# Nanobody mutations against a long-chain-fatty-acid–CoA ligase

The target is a long-chain-fatty-acid–CoA ligase from Microbacteriaceae.

Target sequence: MILRAGTNVHPTEIERVLEAHPAVRGAVAFGVPDVDLGQRIEAVVDATGSDVTEERLLAWIASRLDASRRPAAVHVVASPVRDDAGKTSRRAYARRYADPGDQRG

Starting nanobody, numbered sequentially: QVQLQESGGGLVQAGGSLRLSCAASGSDISLYRMGWYRQAPGKQRELVAHSHSSGYTKYADSVKGRFTISRDNAKNTVYLQMNSLKPEDTAVYYCNALRYGPYGERLNYWGQGTQVTVSS

Structure prediction before any mutation:
């Protein structure tokens, strides 16, 4: 559960929309600490074998999710984002993609 | 791989305005989360503003309503419009560019900084 601007957003809402894209092999959405929103939404996407861009994936999301559920960024990677059992660690991704300088004073 | 050069700093009286520019070379800023940070003498560097690749922007509470981050991808340049300046805005301002590569490598670049001094 991601708490964005006082709204609970389930990461699977974002993951399903991204995984509906033909270039996406898997997607993981997660919350990152954010000074304005409390948490912002980001995602990581396995697009191995495709040249799809973050811009195209953000446009895909914008046509399918309202603004309150949209990621601030979609990180396109060339490796699996879930293990063979389909498991992942959203907290590990959140830690990896958190900005080290992005702190509440 | 990315080089960032800030400009537009200077001395200004309280209540005045400045516009900072950050010219990028070596890569397109459209691929990056762009940011402005500042550091006053003897203090820790603090976030001023981010401009995310999605268009989401955020600001430190101390500058909300007074500062605006924007970008011009065609000129490969990021701006910080600073209005209603206060003496506490005095600092060196740094441009930042961050992205993650396809194998998760963190690519994080900083400019050299530009001094902003606000006199009372």
């Amino acid at each position: 559960m991601i708490l964005r601007a006082g709204t609970n957003v389930h990461p699977t809402e974002i993951e399903r929309v991204l995984e509906a894209h033909p270039a996406v092999r898997g997607a993981v959405a997660f919350g990152v600490p954010d000074v304005d929103l409390g948490q912002r939404i980001e995602a990581v996407v396995d697009a191995t074998g495709s040249d799809v861009t973050e811009e195209r994936l953000l446009a895909w999301i914008a046509s399918r999710l309202d603004a309150s559920r949209r990621p601030a960024a979609v990180h396109v990677v060339a490796s699996p984002v879930r293990d063979d059992a389909g498991k992942t660690s959203r907290r590990a991704y959140a830690r990896r993609y958190a900005d080290p300088g992005d702190q509440r004073g | 791989q990315v080089q960032l050069q800030e400009s537009g700093g200077g001395l200004v009286q309280a209540g005045g305005s400045l516009r900072l520019s950050c010219a990028a070379s070596g890569s397109d800023i459209s691929l990056y989360r762009m940011g402005w940070y500042r550091q006053a003498p003897g203090k820790q560097r603090e976030l001023v503003a981010h401009s995310h690749s999605s268009g989401y922007t955020k600001y430190a509470d101390s500058v909300k309503g007074r500062f605006t981050i924007s970008r011009d991808n065609a000129k490969n340049t990021v701006y910080l419009q600073m209005n209603s300046l206060k003496p506490e805005d005095t600092a060196v301002y740094y441009c930042n560019a961050l992205r993650y590569g396809p194998y998760g490598e963190r690519l994080n670049y900083w400019g050299q900084g530009t001094q902003v001094t606000v006199s009372s």

All structures and changes in binding here come from computation, not from experiment.

## CDR2 and its neighbours

Step 1 makes the binder mutations Lys58Tyr and Tyr100Lys. Lys58, in CDR2, forms salt bridges with target Asp34 and Asp102, while Tyr100, in CDR3, rests on target His75 and Tyr97. If both were made, binding would probably be severely compromised. The variant cannot be placed reliably on the target, so the loss of aromatic packing and charge pairing is only a possible cause. The starting design remains the current lead.

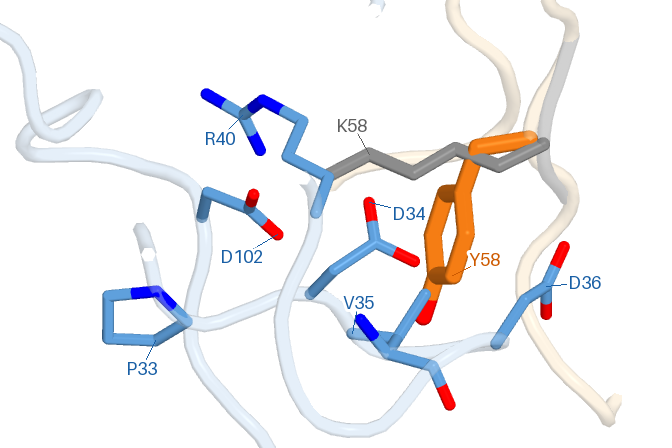
Lys58Tyr overlaid on the earlier pose near target Asp34, Asp36, Arg40 and Asp102, with the old side chain gray, the new one orange and target residues blue. The close-ups each come from a single predicted structure, whose polar contacts are dashed; some don't hold up in repeat predictions, and the text doesn't count them.

Step 2, Met34Tyr, changes a CDR1 residue with no consistent target contact. It is worth a look, because it is predicted to impair binding greatly, and it is dropped. No dependable pose emerges. This position usually faces the nanobody's core, where a bulky ring may disturb the loop.

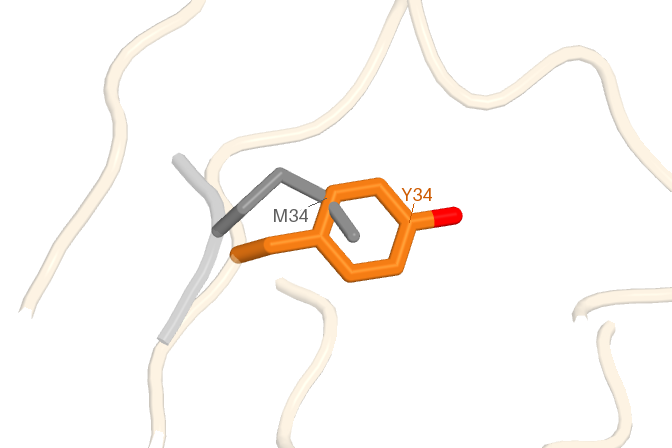
Met34Tyr, with no target residue near enough to draw.

Step 3 pairs Ser53Gly with Ser54Gly in CDR2. Ser53 hydrogen-bonds to target Glu54, and Ser54 sits against target Leu58 and Ala72, bonding to the latter's backbone. The short version: likely worse binding, so neither is kept. Gly53 only grazes the target, Gly54 bonds to Ala72 through its own backbone, and binder Lys58 and Tyr59 lose hold of target Asp36. Adjacent glycines may leave the loop too flexible and poorly packed.

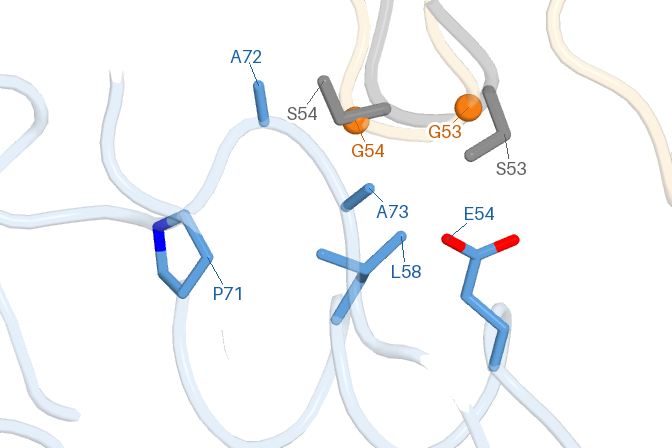
Ser53Gly and Ser54Gly beside target Glu54, Leu58 and Ala72.

Step 4 combines Ser30Arg and His52Phe. Ser30, in CDR1, has no steady partner, and His52, in CDR2, lies against target Arg40 and Ala72. Computed for the pair: tighter binding, making this the current lead. Arg30 just brushes target Glu55, and Phe52 keeps the histidine's partners. A phenyl ring may suit the alanine's methyl and the arginine's flat face better, though neither mutation is tested alone.

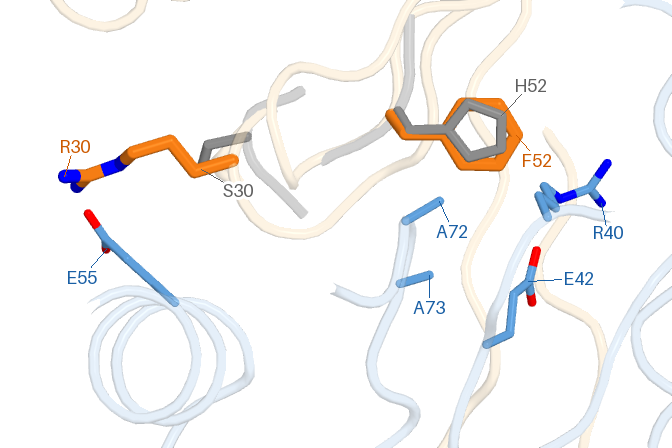
His52Phe and Ser30Arg with target Arg40, Glu55 and Ala72.

## CDR3 and the target's charged residues

Step 5 makes Arg33Ile and Gly104Ile. Arg33, in CDR1, forms a salt bridge with target Asp99 while lying near target Arg40, and Gly104, in CDR3, skims target Tyr97. With these mutations, binding would probably be badly compromised, so the current lead stands. Ile104 packs against target Tyr93, Arg96 and Tyr97, but Ile33 hardly reaches target His75, and binder Ser53 loses its hydrogen bond. The added packing may not repay the lost salt bridge, or CDR3 may need glycine's flexibility.

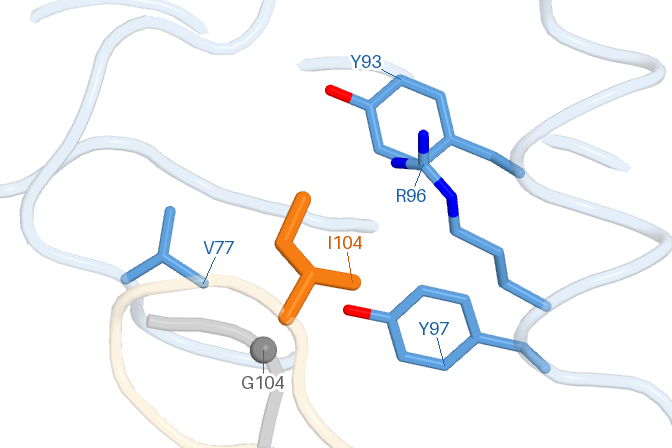
Gly104Ile among target Val77, Tyr93, Arg96 and Tyr97.

Step 6 brings in Lys58Ser and Tyr103Phe. In the current lead, Lys58 pairs with target Asp34 and Asp99 but sits near the like-charged target Arg40, and Tyr103, in CDR3, lightly touches target Ala78. The pair merits a look, because it improves predicted binding, and both are carried forward. Ser58 nestles against target Asp36, while Phe103 keeps the same faint contact. Relief of repulsion may outweigh the lost salt bridges, although the two mutations' shares cannot be separated.

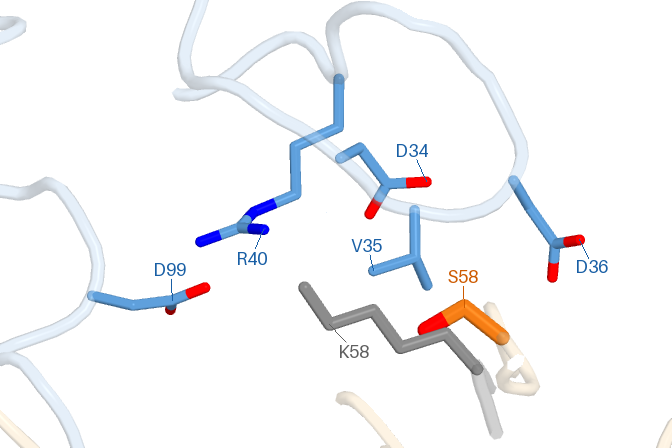
Lys58Ser with target Asp34, Asp36, Arg40 and Asp99.

## The patch at target Arg40 and Ala72

Step 7 tries Phe52Asp with Phe103Tyr. Binder Phe52 covers target Arg40 and Ala72, and Phe103 grazes target Ala78. In short: likely much worse binding, and both are set aside. There is no trustworthy pose to inspect. Since earlier leads tolerate Tyr103, suspicion falls on Asp52, which gives up the ring and is costly to strip of water, even beside an arginine.

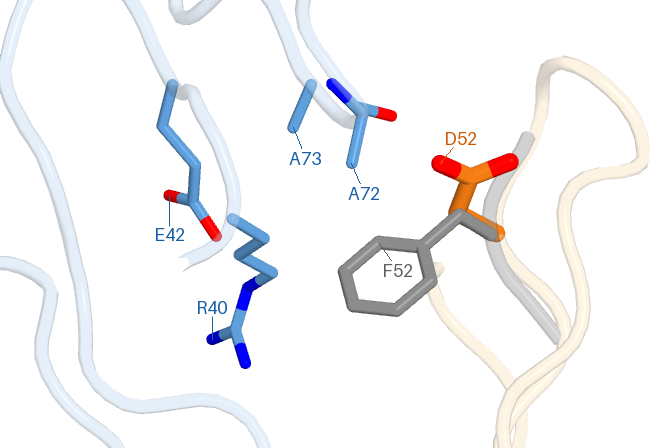
Phe52Asp overlaid on the earlier pose, with target Arg40, Glu42 and Ala72.

Step 8 makes Phe52Arg and Tyr59Trp in CDR2. Phe52 lies on the same patch, and the backbone of Tyr59 hydrogen-bonds to target Asp36. Computed for these mutations: far weaker binding, leaving the current lead in place. Trp59 keeps the backbone bond. Arg52 still packs and gains a salt bridge to target Glu42, but puts a positive charge beside target Arg40. That repulsion is a plausible cost, as is the tryptophan's bulk.

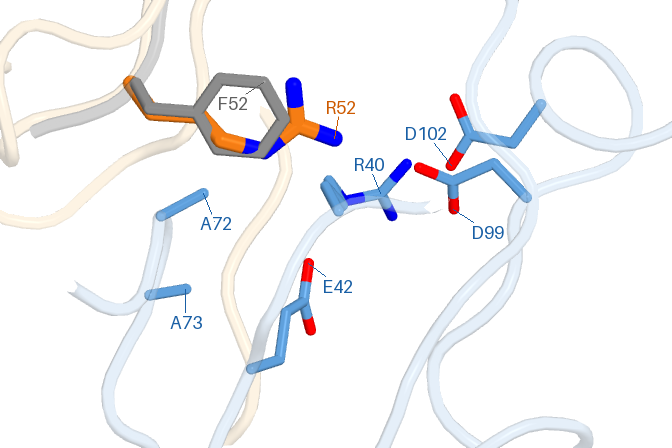
Phe52Arg near target Arg40, Glu42 and Ala72.

## CDR3 and the CDR2 turn

Step 9 combines Tyr100Ile and Arg106Tyr in CDR3. Tyr100 leans on target His75 and Tyr97, while Arg106 rests on target Pro100 and bonds to the backbone of target Arg96. If these were made, binding would probably be compromised, so they are not kept. Both new residues retain the packing partners, but the bond to Arg96 disappears. Target Glu54 trades its bond with binder Ser53 for a salt bridge with binder Arg99. The lost ring or the lost hydrogen bonds could be responsible.

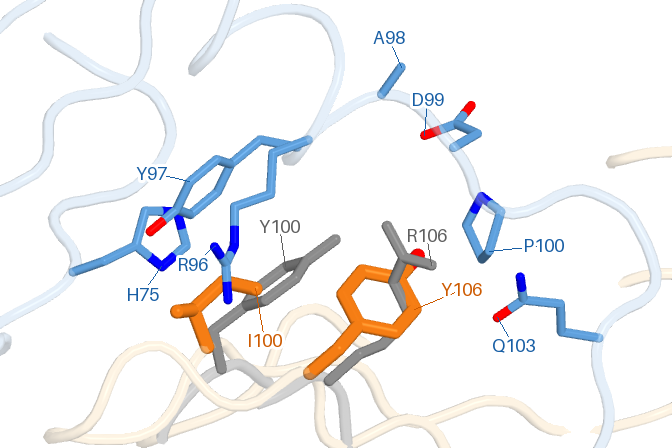
Tyr100Ile and Arg106Tyr with target His75, Arg96, Tyr97 and Pro100.

Step 10 is Phe103Arg, at a residue that only brushes target Ala78. It deserves a look, because it improves modelled binding, and it joins the current lead. The backbone of Arg103 now hydrogen-bonds to target Arg96, and binder Arg106 gains a bond to the backbone of target Ala98. Neither bond uses the new side chain, which suggests that CDR3 settles into a better position.

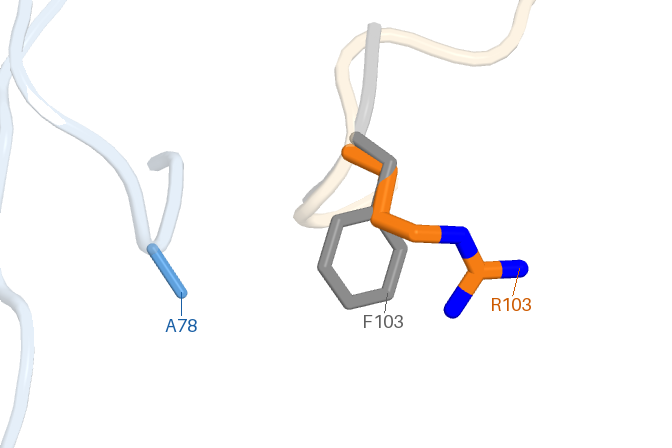
Phe103Arg beside target Ala78.

Step 11 pairs Ser54Pro with Arg103Asn. Ser54 contacts target Leu58 and Ala72, and Arg103 has its backbone bond to target Arg96. The short version: likely far worse binding, and the current lead holds. Pro54 still packs but cannot donate a hydrogen bond, and Asn103 has no lasting contact. Binder Tyr56 also loses target Asp34, which bonds to binder Ser58 instead, and binder Gly104 loses a bond to target Arg96. Both loops seem to be unsettled.

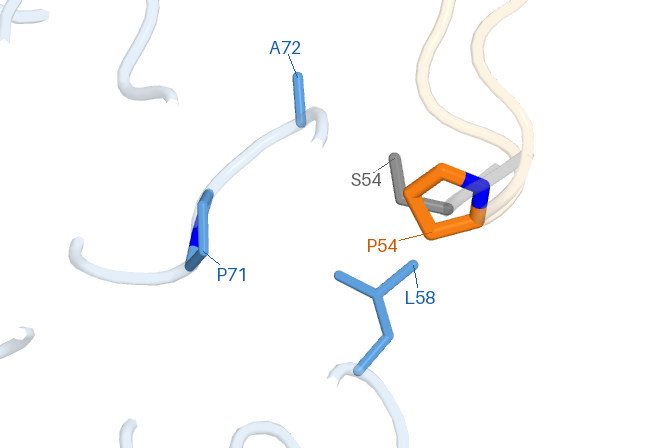
Ser54Pro with target Leu58, Pro71 and Ala72.

Step 12 makes Leu98Arg and Tyr100Phe in CDR3. Leu98 has no regular target contact, and Tyr100 sits on target His75 and Tyr97. Computed for the pair: essentially unaltered binding, so neither is adopted. Phe100 keeps both partners, suggesting that the hydroxyl is dispensable. Arg98 gains a salt bridge to target Asp99 and a bond to the backbone of target Tyr97, perhaps offset by its closeness to target Arg40.

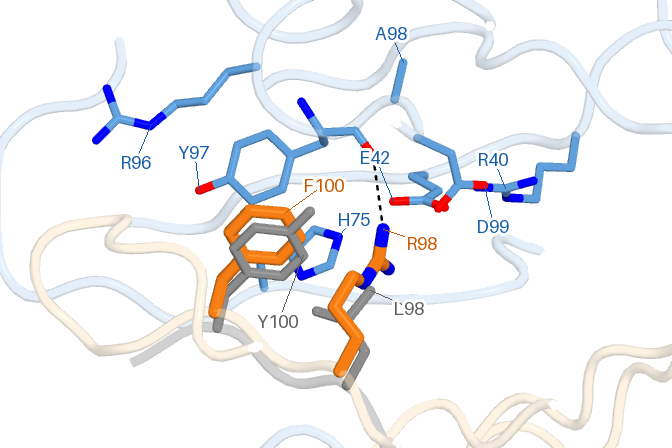
Leu98Arg and Tyr100Phe with target Arg40, His75, Tyr97 and Asp99.

Step 13 tries Ser54Thr and Tyr56Ser in CDR2. Ser54 fits against target Leu58 and Ala72, while Tyr56 lies across target Asp34, Leu37 and Ala72 and hydrogen-bonds to the aspartate. Were both made, binding would probably suffer greatly, so they are discarded. No reliable bound structure results. Serine is presumably too short to replace the tyrosine's contacts, and threonine's extra methyl may crowd the turn.

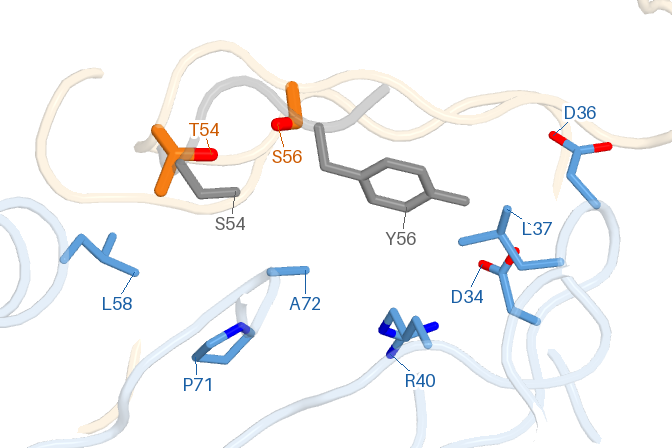
Ser54Thr and Tyr56Ser with target Asp34, Leu37, Leu58 and Ala72.

Step 14 is Ser53Gly alone, removing the hydroxyl that bonds to target Glu54. It is worth a look, because it hardly moves predicted binding, and the current lead keeps its serine. Gly53 makes no steady contact, so that bond appears to contribute little. This points to Ser54Gly, or the two glycines together, as the trouble in step 3, though the background differs.

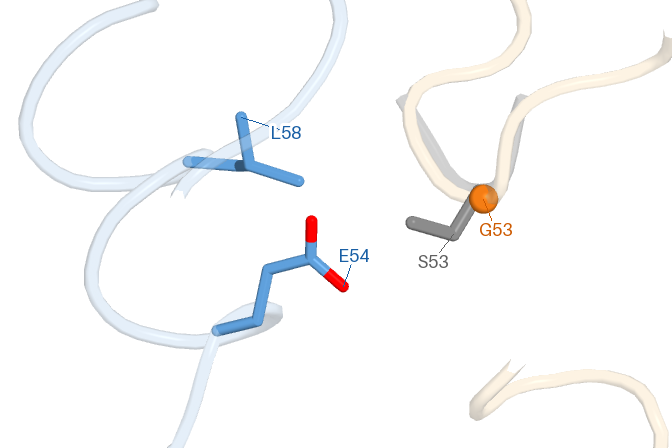
Ser53Gly near target Glu54 and Leu58.

## Acidic loops and aromatic contacts

Step 15 combines Arg33Asn and Ser58Tyr. Arg33 packs and pairs with target Asp99, and Ser58 touches target Asp36. In brief: likely much worse binding, and neither goes forward. The variant has no dependable pose. Removing Arg33 and placing tyrosine at binder position 58 each also feature in an earlier large loss, so a missing salt bridge and crowding are both plausible.

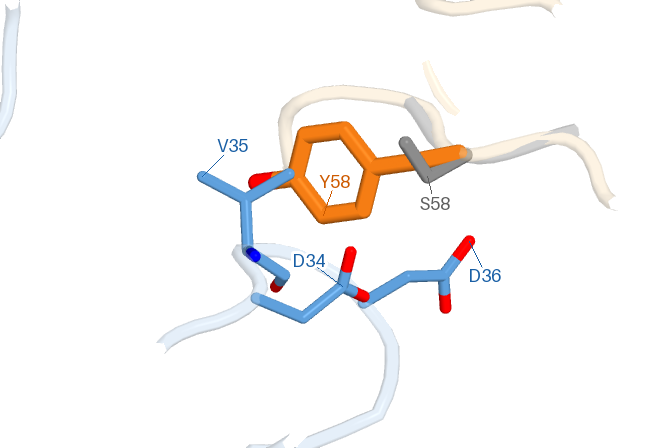
Ser58Tyr overlaid on the earlier pose, with target Asp34, Val35 and Asp36.

Step 16 makes Phe52Leu and Tyr100Leu. Phe52 rests on target Arg40 and Ala72, and Tyr100 on target His75 and Tyr97. Computed for the two leucines: much weaker binding, so the current lead stays. They keep those partners, and Leu100 adds target Arg96, but the binder shifts, its Trp110 replacing its Arg106 against target Pro100. Branched side chains may seat less well on these surfaces than flat rings.

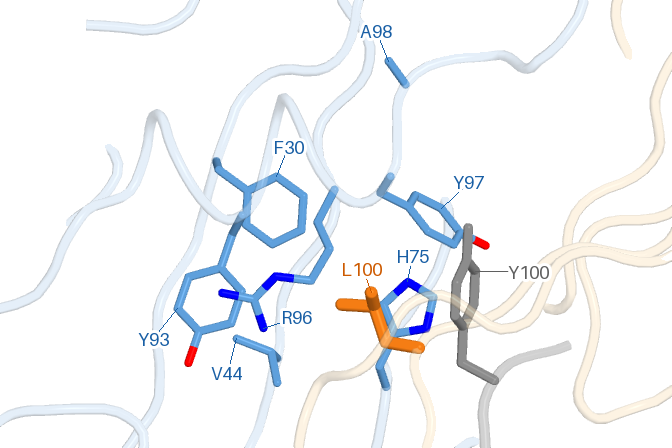
Tyr100Leu with target His75, Arg96 and Tyr97.

## The whole interface

The best design is the one from step 10, predicted to bind far better than the start. Relative to the starting sequence, it carries Ser30Arg, His52Phe, Lys58Ser and Tyr103Arg.

Final sequence: QVQLQESGGGLVQAGGSLRLSCAASGSDIRLYRMGWYRQAPGKQRELVAHSFSSGYTSYADSVKGRFTISRDNAKNTVYLQMNSLKPEDTAVYYCNALRYGPRGERLNYWGQGTQVTVSS

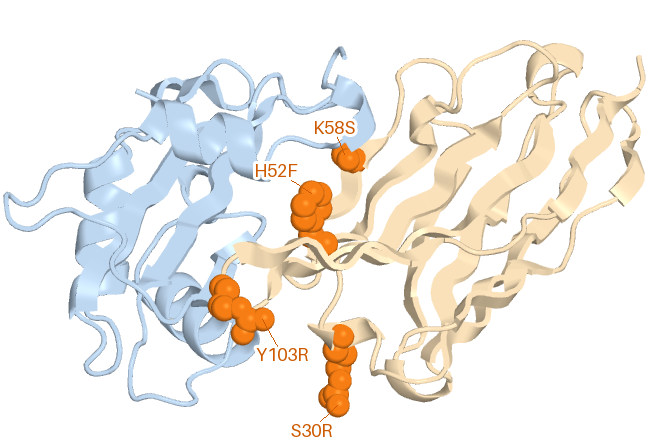
The final complex, with the target pale blue, the binder pale orange and side chains that differ from the start as orange spheres.

The predictions favor a binder with aromatic rings in three places: Phe52 on target Arg40 and Ala72, Tyr56 across target Asp34 and Leu37, and tyrosine or phenylalanine at position 100 on target His75 and Tyr97. They favor small polar residues at binder positions 54 and 58, while position 53 tolerates glycine. Binder Arg33 and framework Lys64 supply positive partners for target Asp99 and Asp36, respectively. In CDR3, Arg103, Gly104 and Arg106 hold target Arg96 through hydrogen bonds involving backbone atoms.

The predictions argue against a charged or aliphatic residue at binder positions 52 and 100, tyrosine at 34 or 58, and replacement of Arg33, Ser54 or Tyr56. An added salt bridge is no assurance of better predicted binding when it brings positive charge close to target Arg40. Only Met34Tyr, Ser53Gly and Phe103Arg are tested singly, so the other preferences are inferred from paired mutations and modelled contacts.